# Mutations in a nanobody directed at a bacterial VWA domain-containing protein

The target, a bacterial VWA domain-containing protein: MAGQGMGEYCVDIVMCIDATGSMAPIIDEVKKNAISFYEKFIESMEENDKEVETLRIKVIAFRDYGCDSEPMIESQFFTLPEGNDEFRAFVNGIEAKGGGDTPENALEAIALALKSDWTTGGAKRRHVILVFSDAPALPLGARASSSSYPSGMPADIAQLGAWWEATDQTLGSNYQAKAGRLVAFVPNAEPWTELQAWNRYWPAFSPAGTGLPDVDIQSAIDLVVGSF

The starting nanobody, numbered sequentially rather than by an antibody scheme: QVQLQESGGGLVQPGGSLRLSCAASGFTFRSYGMNWVRQAPGEGREWVSSITSGGGFTYYADSVKGRFTIARDNVKNTLYLLMDSLKSDDTAVYYCARSILQYTRNYGYYTSWGQGTQVTVSS

Here is the predicted structure of the unmutated complex.
């Protein structure tokens, strides 16, 4: 059994994608690479002398709770490679709509990700949150009066940080802080810069106001694997 | 085969309480978002409440917010709707539904439905 003595990884990735119109190139890149995602991930892990026992991926397409009837479109975890077709079908249903560089509820998407049904199995675990956004994020709770805003969101970024460190009991999920990796392709703007105070945060900053030019799936996979 | 079976409906006076249950089988219950939808006689379907797979987030229609509580037990594979302060407008058949999204009001994403349980609120 290959990798038994090397510590095989059980990897869960929650991909949080800003689904506004300016994010169409990233959404198209994810669509284009959905079928090959597992193979590319395995290759990157092998290049780093790491073995994968399981790989699961979930998608959260996020927008603005104040402006959308469905501001958060969140899948279940797909186990790859068996779930490749289901993952592709889900991603193909994501529409890049809306305008400009308007802030979105990205911090709430991270909160949704932290409450996921993370794996507890295997010798080594990675609970990865992968973020793509080309805008600043709305302050946490700025949309709390919206009818679609769920109960159970953290009150502020300090509480979200306590969730990230698994030190706040209100999280209530099986997220494990030392397994946590926050990998973010985001602008050099608030709150993405403020999150540099967080442990296990791996930003790839774009210039503010320039979108996410030329980010590709291989680069995202390589940064995720590099954070292990 | 996915199966969803509601129970707990009945006749209750205004201001009363009921607890609905939905027993689930044939799929990995803890992996899916779950929903309650109701339909009054001669009316369209009305989304009532949703809960994410782990139970971490809950969502309510404005018409029931503060009066209804959605819950789930992932060990027993059961979805619940606790209904307090019932009104005549709550009279409907209540359906349990599985969705492929953790939260949606778009029924095109609802892949399985129960048969429904009748709730009647009358003085």
């Amino acid at each position: 059994m290959a990798g038994q003595g090397m510590g095989e990884y059980c990897v869960d990735i929650v991909m949080c994608i800003d689904a506004t119109g300016s994010m169409a190139p990233i959404i198209d890149e994810v669509k284009k690479n959905a079928i090959s995602f597992y193979e590319k991930f395995i290759e990157s892990m092998e290049e780093n002398d790491k073995e994968v026992e399981t790989l699961r991926i979930k998608v959260i397409a996020f927008r603005d709770y104040g402006c959308d009837s469905e501001p958060m479109i969140e899948s279940q975890f797909f186990t790859l490679p068996e779930g490749n077709d289901e993952f592709r079908a889900f991603v193909n249903g994501i529409e890049a709509k809306g305008g400009g560089d308007t802030p979105e509820n990205a911090l709430e998407a991270i909160a949704l990700a932290l409450k996921s049904d993370w794996t507890t199995g295997g010798a080594k675990r990675r609970h990865v949150i992968l973020v793509f956004s080309d805008a600043p994020a709305l302050p946490l709770g700025a949309r709390a009066s919206s009818s679609s805003y769920p109960s159970g969101m953290p009150a502020d970024i300090a509480q979200l940080g306590a969730w990230w460190e698994a030190t706040d009991q209100t999280l209530g999920s099986n997220y494990q802080a030392k397994a946590g990796r926050l990998v973010a392709f985001v602008p050099n703007a608030e709150p993405w810069t403020e999150l540099q105070a967080w442990n296990r945060y791996w930003p790839a900053f774009s210039p503010a106001g320039t979108g996410l030019p030329d980010v590709d799936i291989q680069s995202a996979i390589d940064l995720v694997v590099g954070s292990f | 085969q996915v199966q969803l079976q509601e129970s707990g409906g009945g006749l209750v006076q205004p201001g009363g309480s009921l607890r609905l249950s939905c027993a689930a089988s044939g799929f990995t219950f803890r992996s899916y978002g779950m929903n309650w939808v109701r339909q009054a006689p001669g009316e369209g379907r009305e989304w009532v409440s949703s809960i994410t797979s782990g139970g971490g987030f809950t969502y309510y229609a404005d018409s029931v917010k503060g009066r209804f509580t959605i819950a789930r037990d992932n060990v027993k594979n059961t979805l619940y709707l606790l209904m307090d302060s019932l009104k005549s407008d709550d009279t409907a058949v209540y359906y349990c539904a599985r969705s492929i999204l953790q939260y949606t009001r778009n029924y095109g994403y609802y892949t399985s439905w129960g048969q429904g349980t009748q709730v009647t609120v009358s003085s």

All structures and binding changes described here were computed, and none was measured.

(1) The first variant had aspartate in place of both Gly56 and Thr104, alanine in place of Thr58 and phenylalanine in place of Leu101. In the starting nanobody, the initial reference, Gly56, Thr58 and Thr104 hydrogen-bonded to target Lys115, Ser151 and Glu70, respectively, while Leu101 lay against target Ile73 and Phe90. Per the model, binding moved downward. No reliable pose emerged, but Asp104 may have been repelled by the like charge of target Glu70.

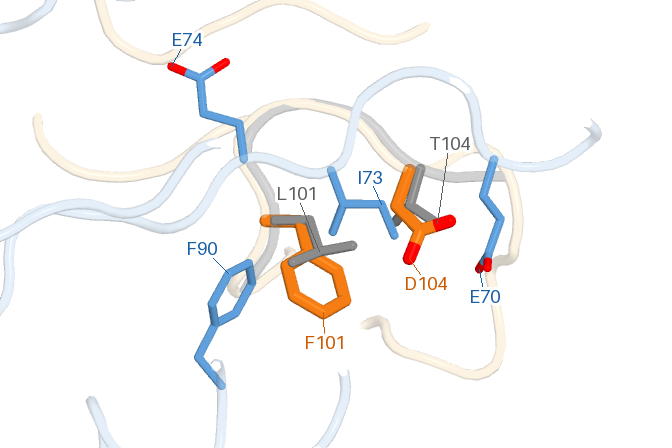
Phenylalanine in place of Leu101 and aspartate in place of Thr104 near target Glu70, Ile73 and Phe90, with old side chains gray, new ones orange and target residues blue. These views use one predicted model apiece and draw its polar contacts as dashes; some don't hold up in repeat predictions, and the text doesn't count them.

(2) Asparagine went in place of Ser31, which grazed target Gln76 and Asp117, and tyrosine in place of Phe57, which nestled among target Ala111, Leu112, Lys115, Pro150, Gly152, Met153 and Trp163. As modeled, the pair appeared to impair binding. The variant's placement was uncertain, though an added hydroxyl plausibly suited that largely nonpolar pocket poorly.

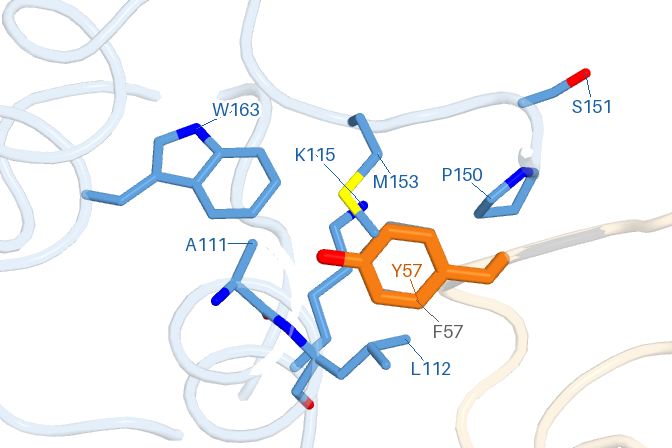
Tyrosine in place of Phe57, overlaid on the reference pose, with target Leu112, Met153 and Trp163.

(3) The sole mutation was arginine in place of Gln102, a CDR3 residue that rested against target Glu74 and paired with its backbone. It was predicted to reduce affinity. No dependable structure showed why, but the longer side chain may have fitted poorly despite the nearby acid.

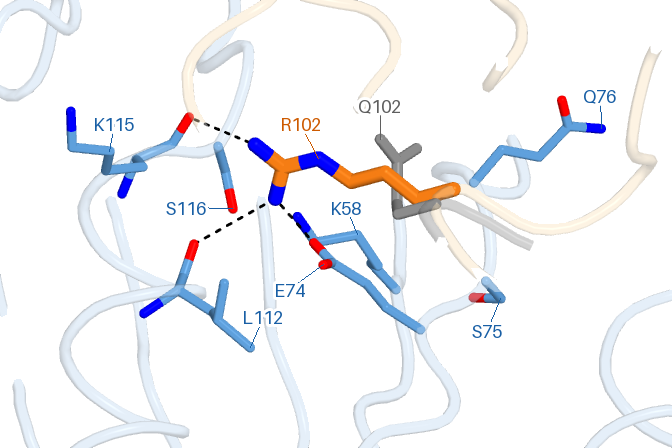
Arginine in place of Gln102, with target Lys58, Glu74 and Ser75.

(4) This variant carried tyrosine in place of Ile100, arginine in place of Thr104 and glycine in place of Tyr109. Ile100 had brushed target Glu74, Ser75 and Gln76, Thr104 had bonded to target Glu70, and Tyr109 had no lasting contact. The model expected binding to fall. The geometry was unresolved, leaving a lost hydrogen bond and a reshaped CDR3 as possibilities.

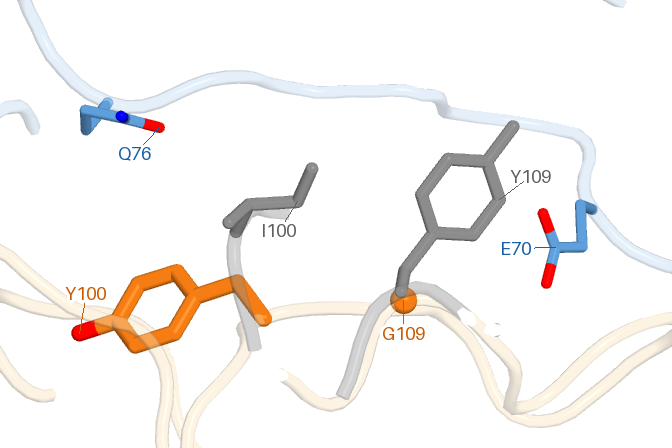
Tyrosine in place of Ile100 and glycine in place of Tyr109, overlaid on the reference pose, with target Glu70 and Gln76.

(5) Aspartate stood in place of Thr111, a CDR3 residue with no persistent target contact. All told, the variant was predicted to bind more strongly, and it became the reference. Asp111 made no steady contact either, but binder Gln102 gained a hydrogen bond to the backbone of target Ser75, suggesting an indirect effect on the loop.

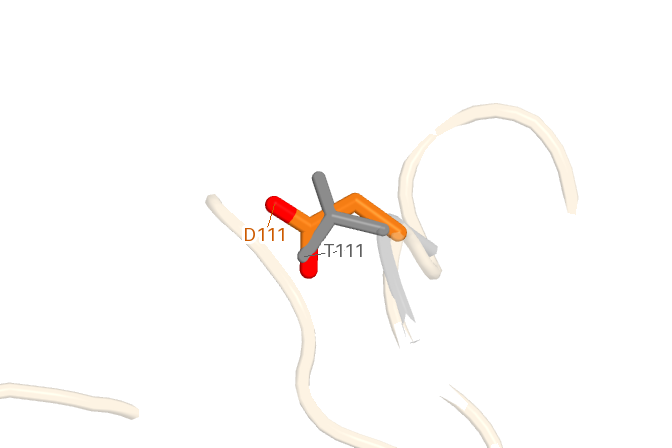
Aspartate in place of Thr111, with no target residue near enough to draw.

(6) Alanine went in place of Ile100, tyrosine in place of Leu101 and leucine in place of Tyr107. Ile100 had skimmed target residues 74 to 76, Leu101 had met target Ile73 and Phe90, and Tyr107 had no regular partner. Of the two designs, the better predicted binder was the reference, by far. Tyr101 kept leucine's contacts, while Ala100 grazed only target Gln76. Binder Gln102 traded its hydrogen bond to target Ser75 for simple packing, and binder Arg105 gained a backbone hydrogen bond with target Glu70. Shortening Ile100 may have removed support from CDR3.

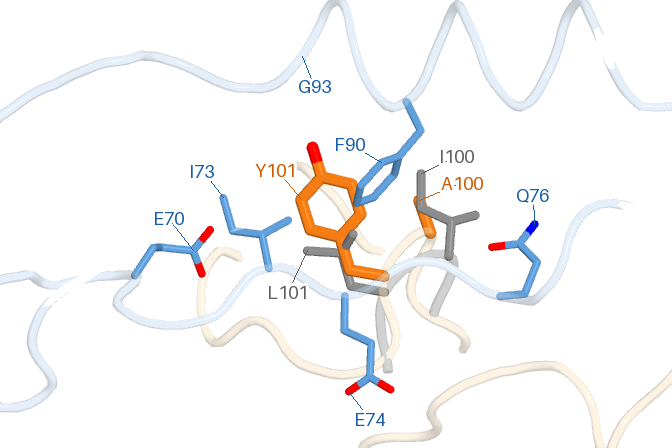
Tyrosine in place of Leu101 and alanine in place of Ile100, with target Ile73, Gln76 and Phe90.

(7) The mutations were asparagine in place of Arg30, leucine in place of Phe57, arginine in place of Leu101 and tyrosine in place of Gln102. On the target, the old residues had respectively engaged Asp117 in a salt bridge, the Trp163 pocket, Ile73 and Phe90, and Glu74 and Ser75. Per the model, binding moved sharply downward. No trustworthy pose resulted, and disturbing several anchors together was the likely cause.

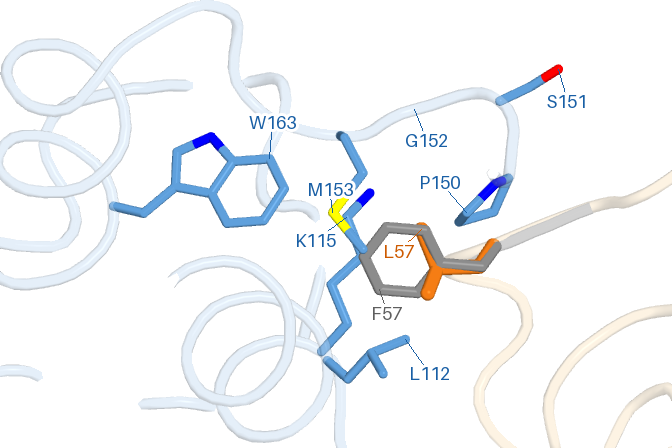
Leucine in place of Phe57, overlaid on the reference pose, with target Leu112, Pro150 and Trp163.

(8) Valine in place of Phe29 accompanied tyrosine in place of Leu101 and leucine in place of Tyr107. Only Leu101 had steadily touched the target, at Ile73 and Phe90. The modeled combination appeared to enhance binding and became the reference. Tyr101 retained both contacts. Binder Arg30 gained packing against target Asp117, binder Ser31 hydrogen-bonded to it, and the backbone bond to target Lys115 passed from binder Gly56 to Gly55. Variant 6 shared two of these mutations, so the difference lay in keeping Ile100, introducing Val29, or both.

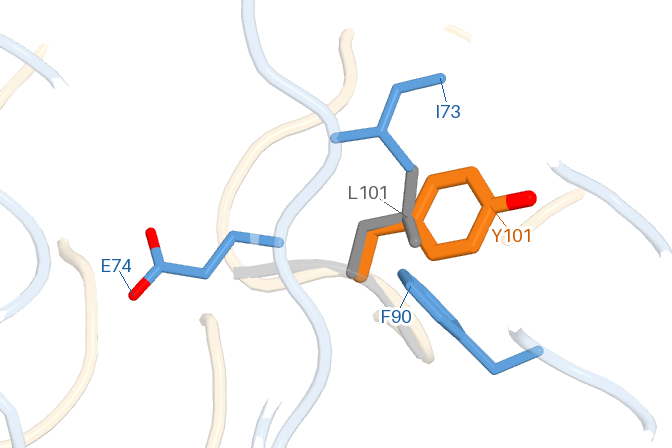
Tyrosine in place of Leu101, with target Ile73, Glu74 and Phe90.

(9) Asparagine went in place of Arg30, the salt-bridge partner of target Asp117, and phenylalanine in place of Tyr103, which scarcely reached target Met72. The pair was predicted to enhance affinity and was carried forward. The salt bridge vanished, but Phe103 settled against target Ser148, and binder Ser53 and Arg105 formed hydrogen bonds to target Asp117 and Ser147, respectively. These gains may have outweighed the loss.

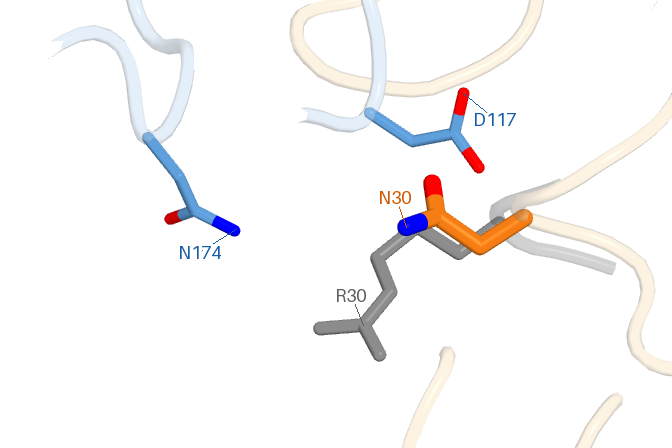
Asparagine in place of Arg30, with target Asp117 and Asn174.

(10) Arginine returned in place of Asn30, with isoleucine in place of Tyr32, serine in place of Thr52 and glycine in place of Ser53. Asn30 had brushed target Asp117, Ser53 had bonded to it, Tyr32 had leaned on target Gln76, and Thr52 had no stable contact. The model expected binding to rise, making this the reference. Arg30 regained its salt bridge, Ile32 still met target Gln76, Ser52 remained unengaged and Gly53 only grazed target Lys115. The restored charge pair plausibly repaid the lost serine bond, although no mutation was tested alone.

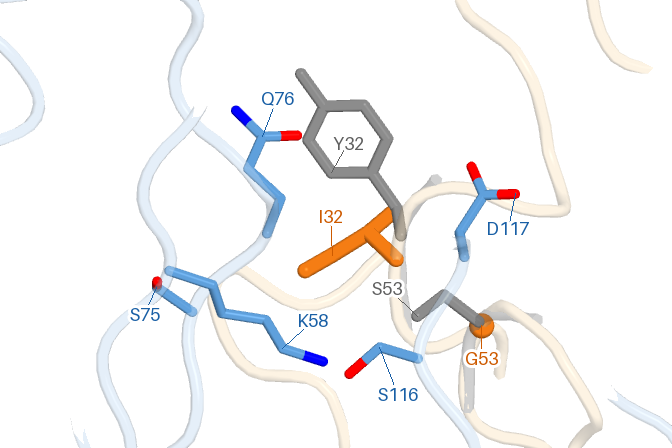
Glycine in place of Ser53 and isoleucine in place of Tyr32, with target Gln76, Ser116 and Asp117.

(11) Arginine stood in place of Tyr101, which lay on target Ile73 and Phe90, and threonine in place of Arg105, which hydrogen-bonded to target Ser147 and Ser148. Overall, the variant was computed to bind more weakly. Arg101 kept target Ile73 and formed a salt bridge with target Glu70 but left Phe90, while Thr105 found no steady partner. The new charge pair apparently could not offset these losses.

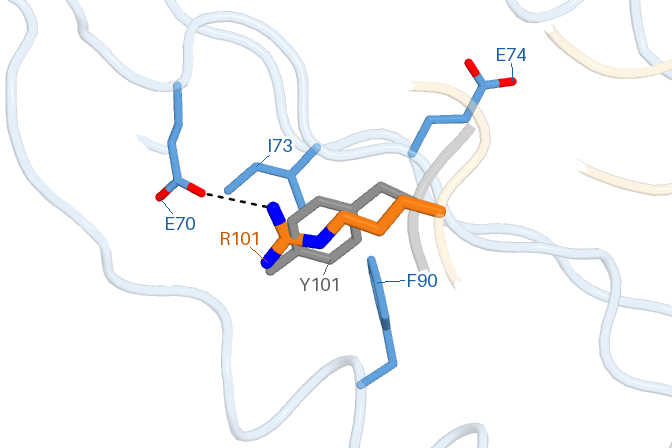
Arginine in place of Tyr101, with target Glu70, Ile73 and Phe90.

(12) Methionine went in place of Arg30, which paired with target Asp117, and valine in place of Tyr101, which covered target Ile73 and Phe90. Neither design was the clearly better predicted binder, so the reference stayed. Met30 lay against target Asp117 without a salt bridge, and Val101 met target Glu74 and Phe90. Nonpolar packing seemed an adequate substitute, unless opposing effects had canceled.

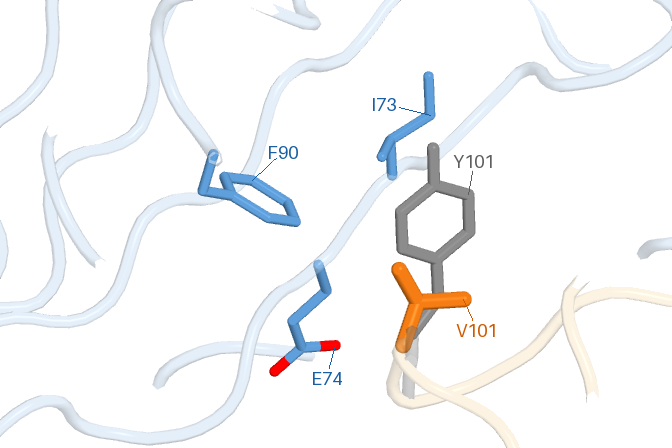
Valine in place of Tyr101, with target Ile73, Glu74 and Phe90.

(13) This variant had asparagine in place of Ile32, lysine in place of Gly54 and isoleucine in place of Thr58. Ile32 had rested on target Gln76, Gly54 had skimmed target Lys115, Ser116 and Asp117, and Thr58 had shared a backbone hydrogen bond with target Ser151. Per the model, binding moved steeply downward. Without a credible pose, crowding of CDR2 by the lysine remained a conjecture.

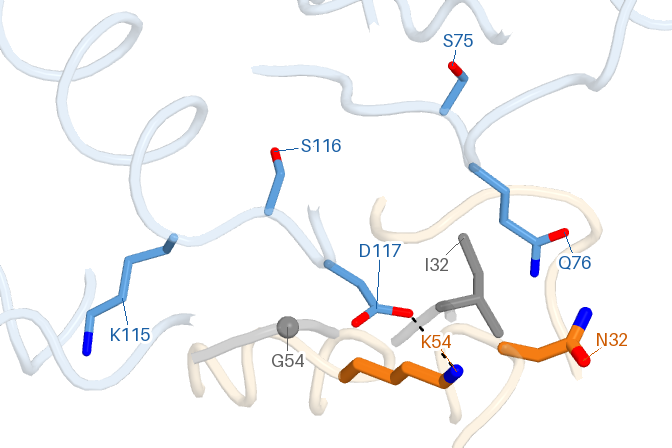
Lysine in place of Gly54 and asparagine in place of Ile32, with target Gln76, Lys115 and Asp117.

(14) Tyrosine went in place of Ile32, serine in place of Thr104, and isoleucine in place of both Phe103 and Arg105. Ile32 and Phe103 had touched target Gln76 and Ser148, respectively; Thr104 had bonded to target Glu70, and Arg105 to target Ser147 and Ser148. As modeled, the set appeared to impair binding severely. The complex was poorly defined, but isoleucine could not have supplied arginine's side-chain hydrogen bonds. Tyr32, present in earlier references, seemed a less likely cause.

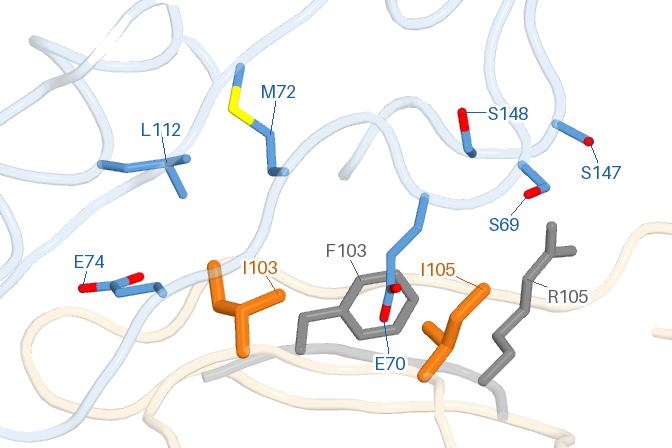
Isoleucine in place of both Arg105 and Phe103, with target Glu70, Met72, Ser147 and Ser148.

(15) Tryptophan stood in place of Arg30, leucine in place of Ser31 and tyrosine in place of Phe103. Arg30 had paired with target Asp117, Ser31 had grazed target Gln76 and Asp117, and Phe103 had rested on target Ser148. The mutations were predicted to reduce affinity greatly. Trp30 and Leu31 both pressed against target Asp117, perhaps shielding its charge from water without offering a counter-charge. Tyr103 only brushed target Met72 and Ser148, and binder Arg105 lost its packing on target Ser147 and its bond to Ser148. Together with variant 9, this suggested that Phe103 helped seat CDR3.

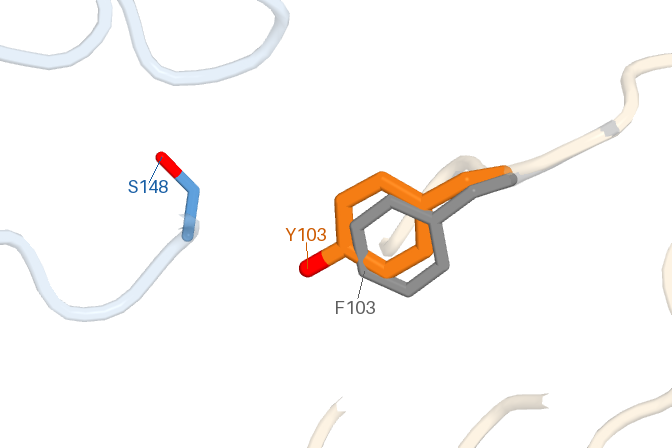
Tyrosine in place of Phe103, with target Ser148.

Variant 10 was the best design overall, predicted to bind far better than the starting nanobody through a confidently modeled interface. It differed from the start by Val29, Ile32, Ser52, Gly53, Tyr101, Phe103, Leu107 and Asp111.

Its sequence: QVQLQESGGGLVQPGGSLRLSCAASGFTVRSIGMNWVRQAPGEGREWVSSISGGGGFTYYADSVKGRFTIARDNVKNTLYLLMDSLKSDDTAVYYCARSIYQFTRNLGYYDSWGQGTQVTVSS

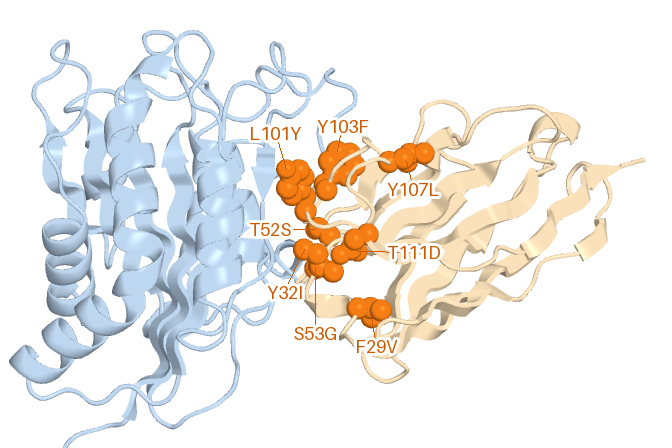
The final complex, with the target pale blue, the binder pale orange and side chains that differ from the start as orange spheres.

The predictions favored a binder with two hydrophobic anchors: phenylalanine at position 57, in the target pocket around Leu112, Met153 and Trp163, and an uncharged aromatic or aliphatic residue at 101, against target Phe90. Binder Ile32 added packing on target Gln76, as did binder Tyr59 and Phe103 on the target loop around Ser148.

The favored polar contacts joined binder Gln102 to target Glu74 and Ser75, binder Thr104 to target Glu70, and binder Arg105 to target Ser147 and Ser148, while the backbones of binder Gly55 and Thr58 paired with target Lys115 and Ser151. Arginine at 30 suited target Asp117, although its salt bridge was not indispensable.

The predictions disfavored arginine at binder position 102. Less certainly, since these mutations came in groups, they also disfavored replacing Phe57, Ile100, Thr104 or Arg105, putting arginine at 101 or lysine at 54, and placing bulky nonpolar side chains at both 30 and 31.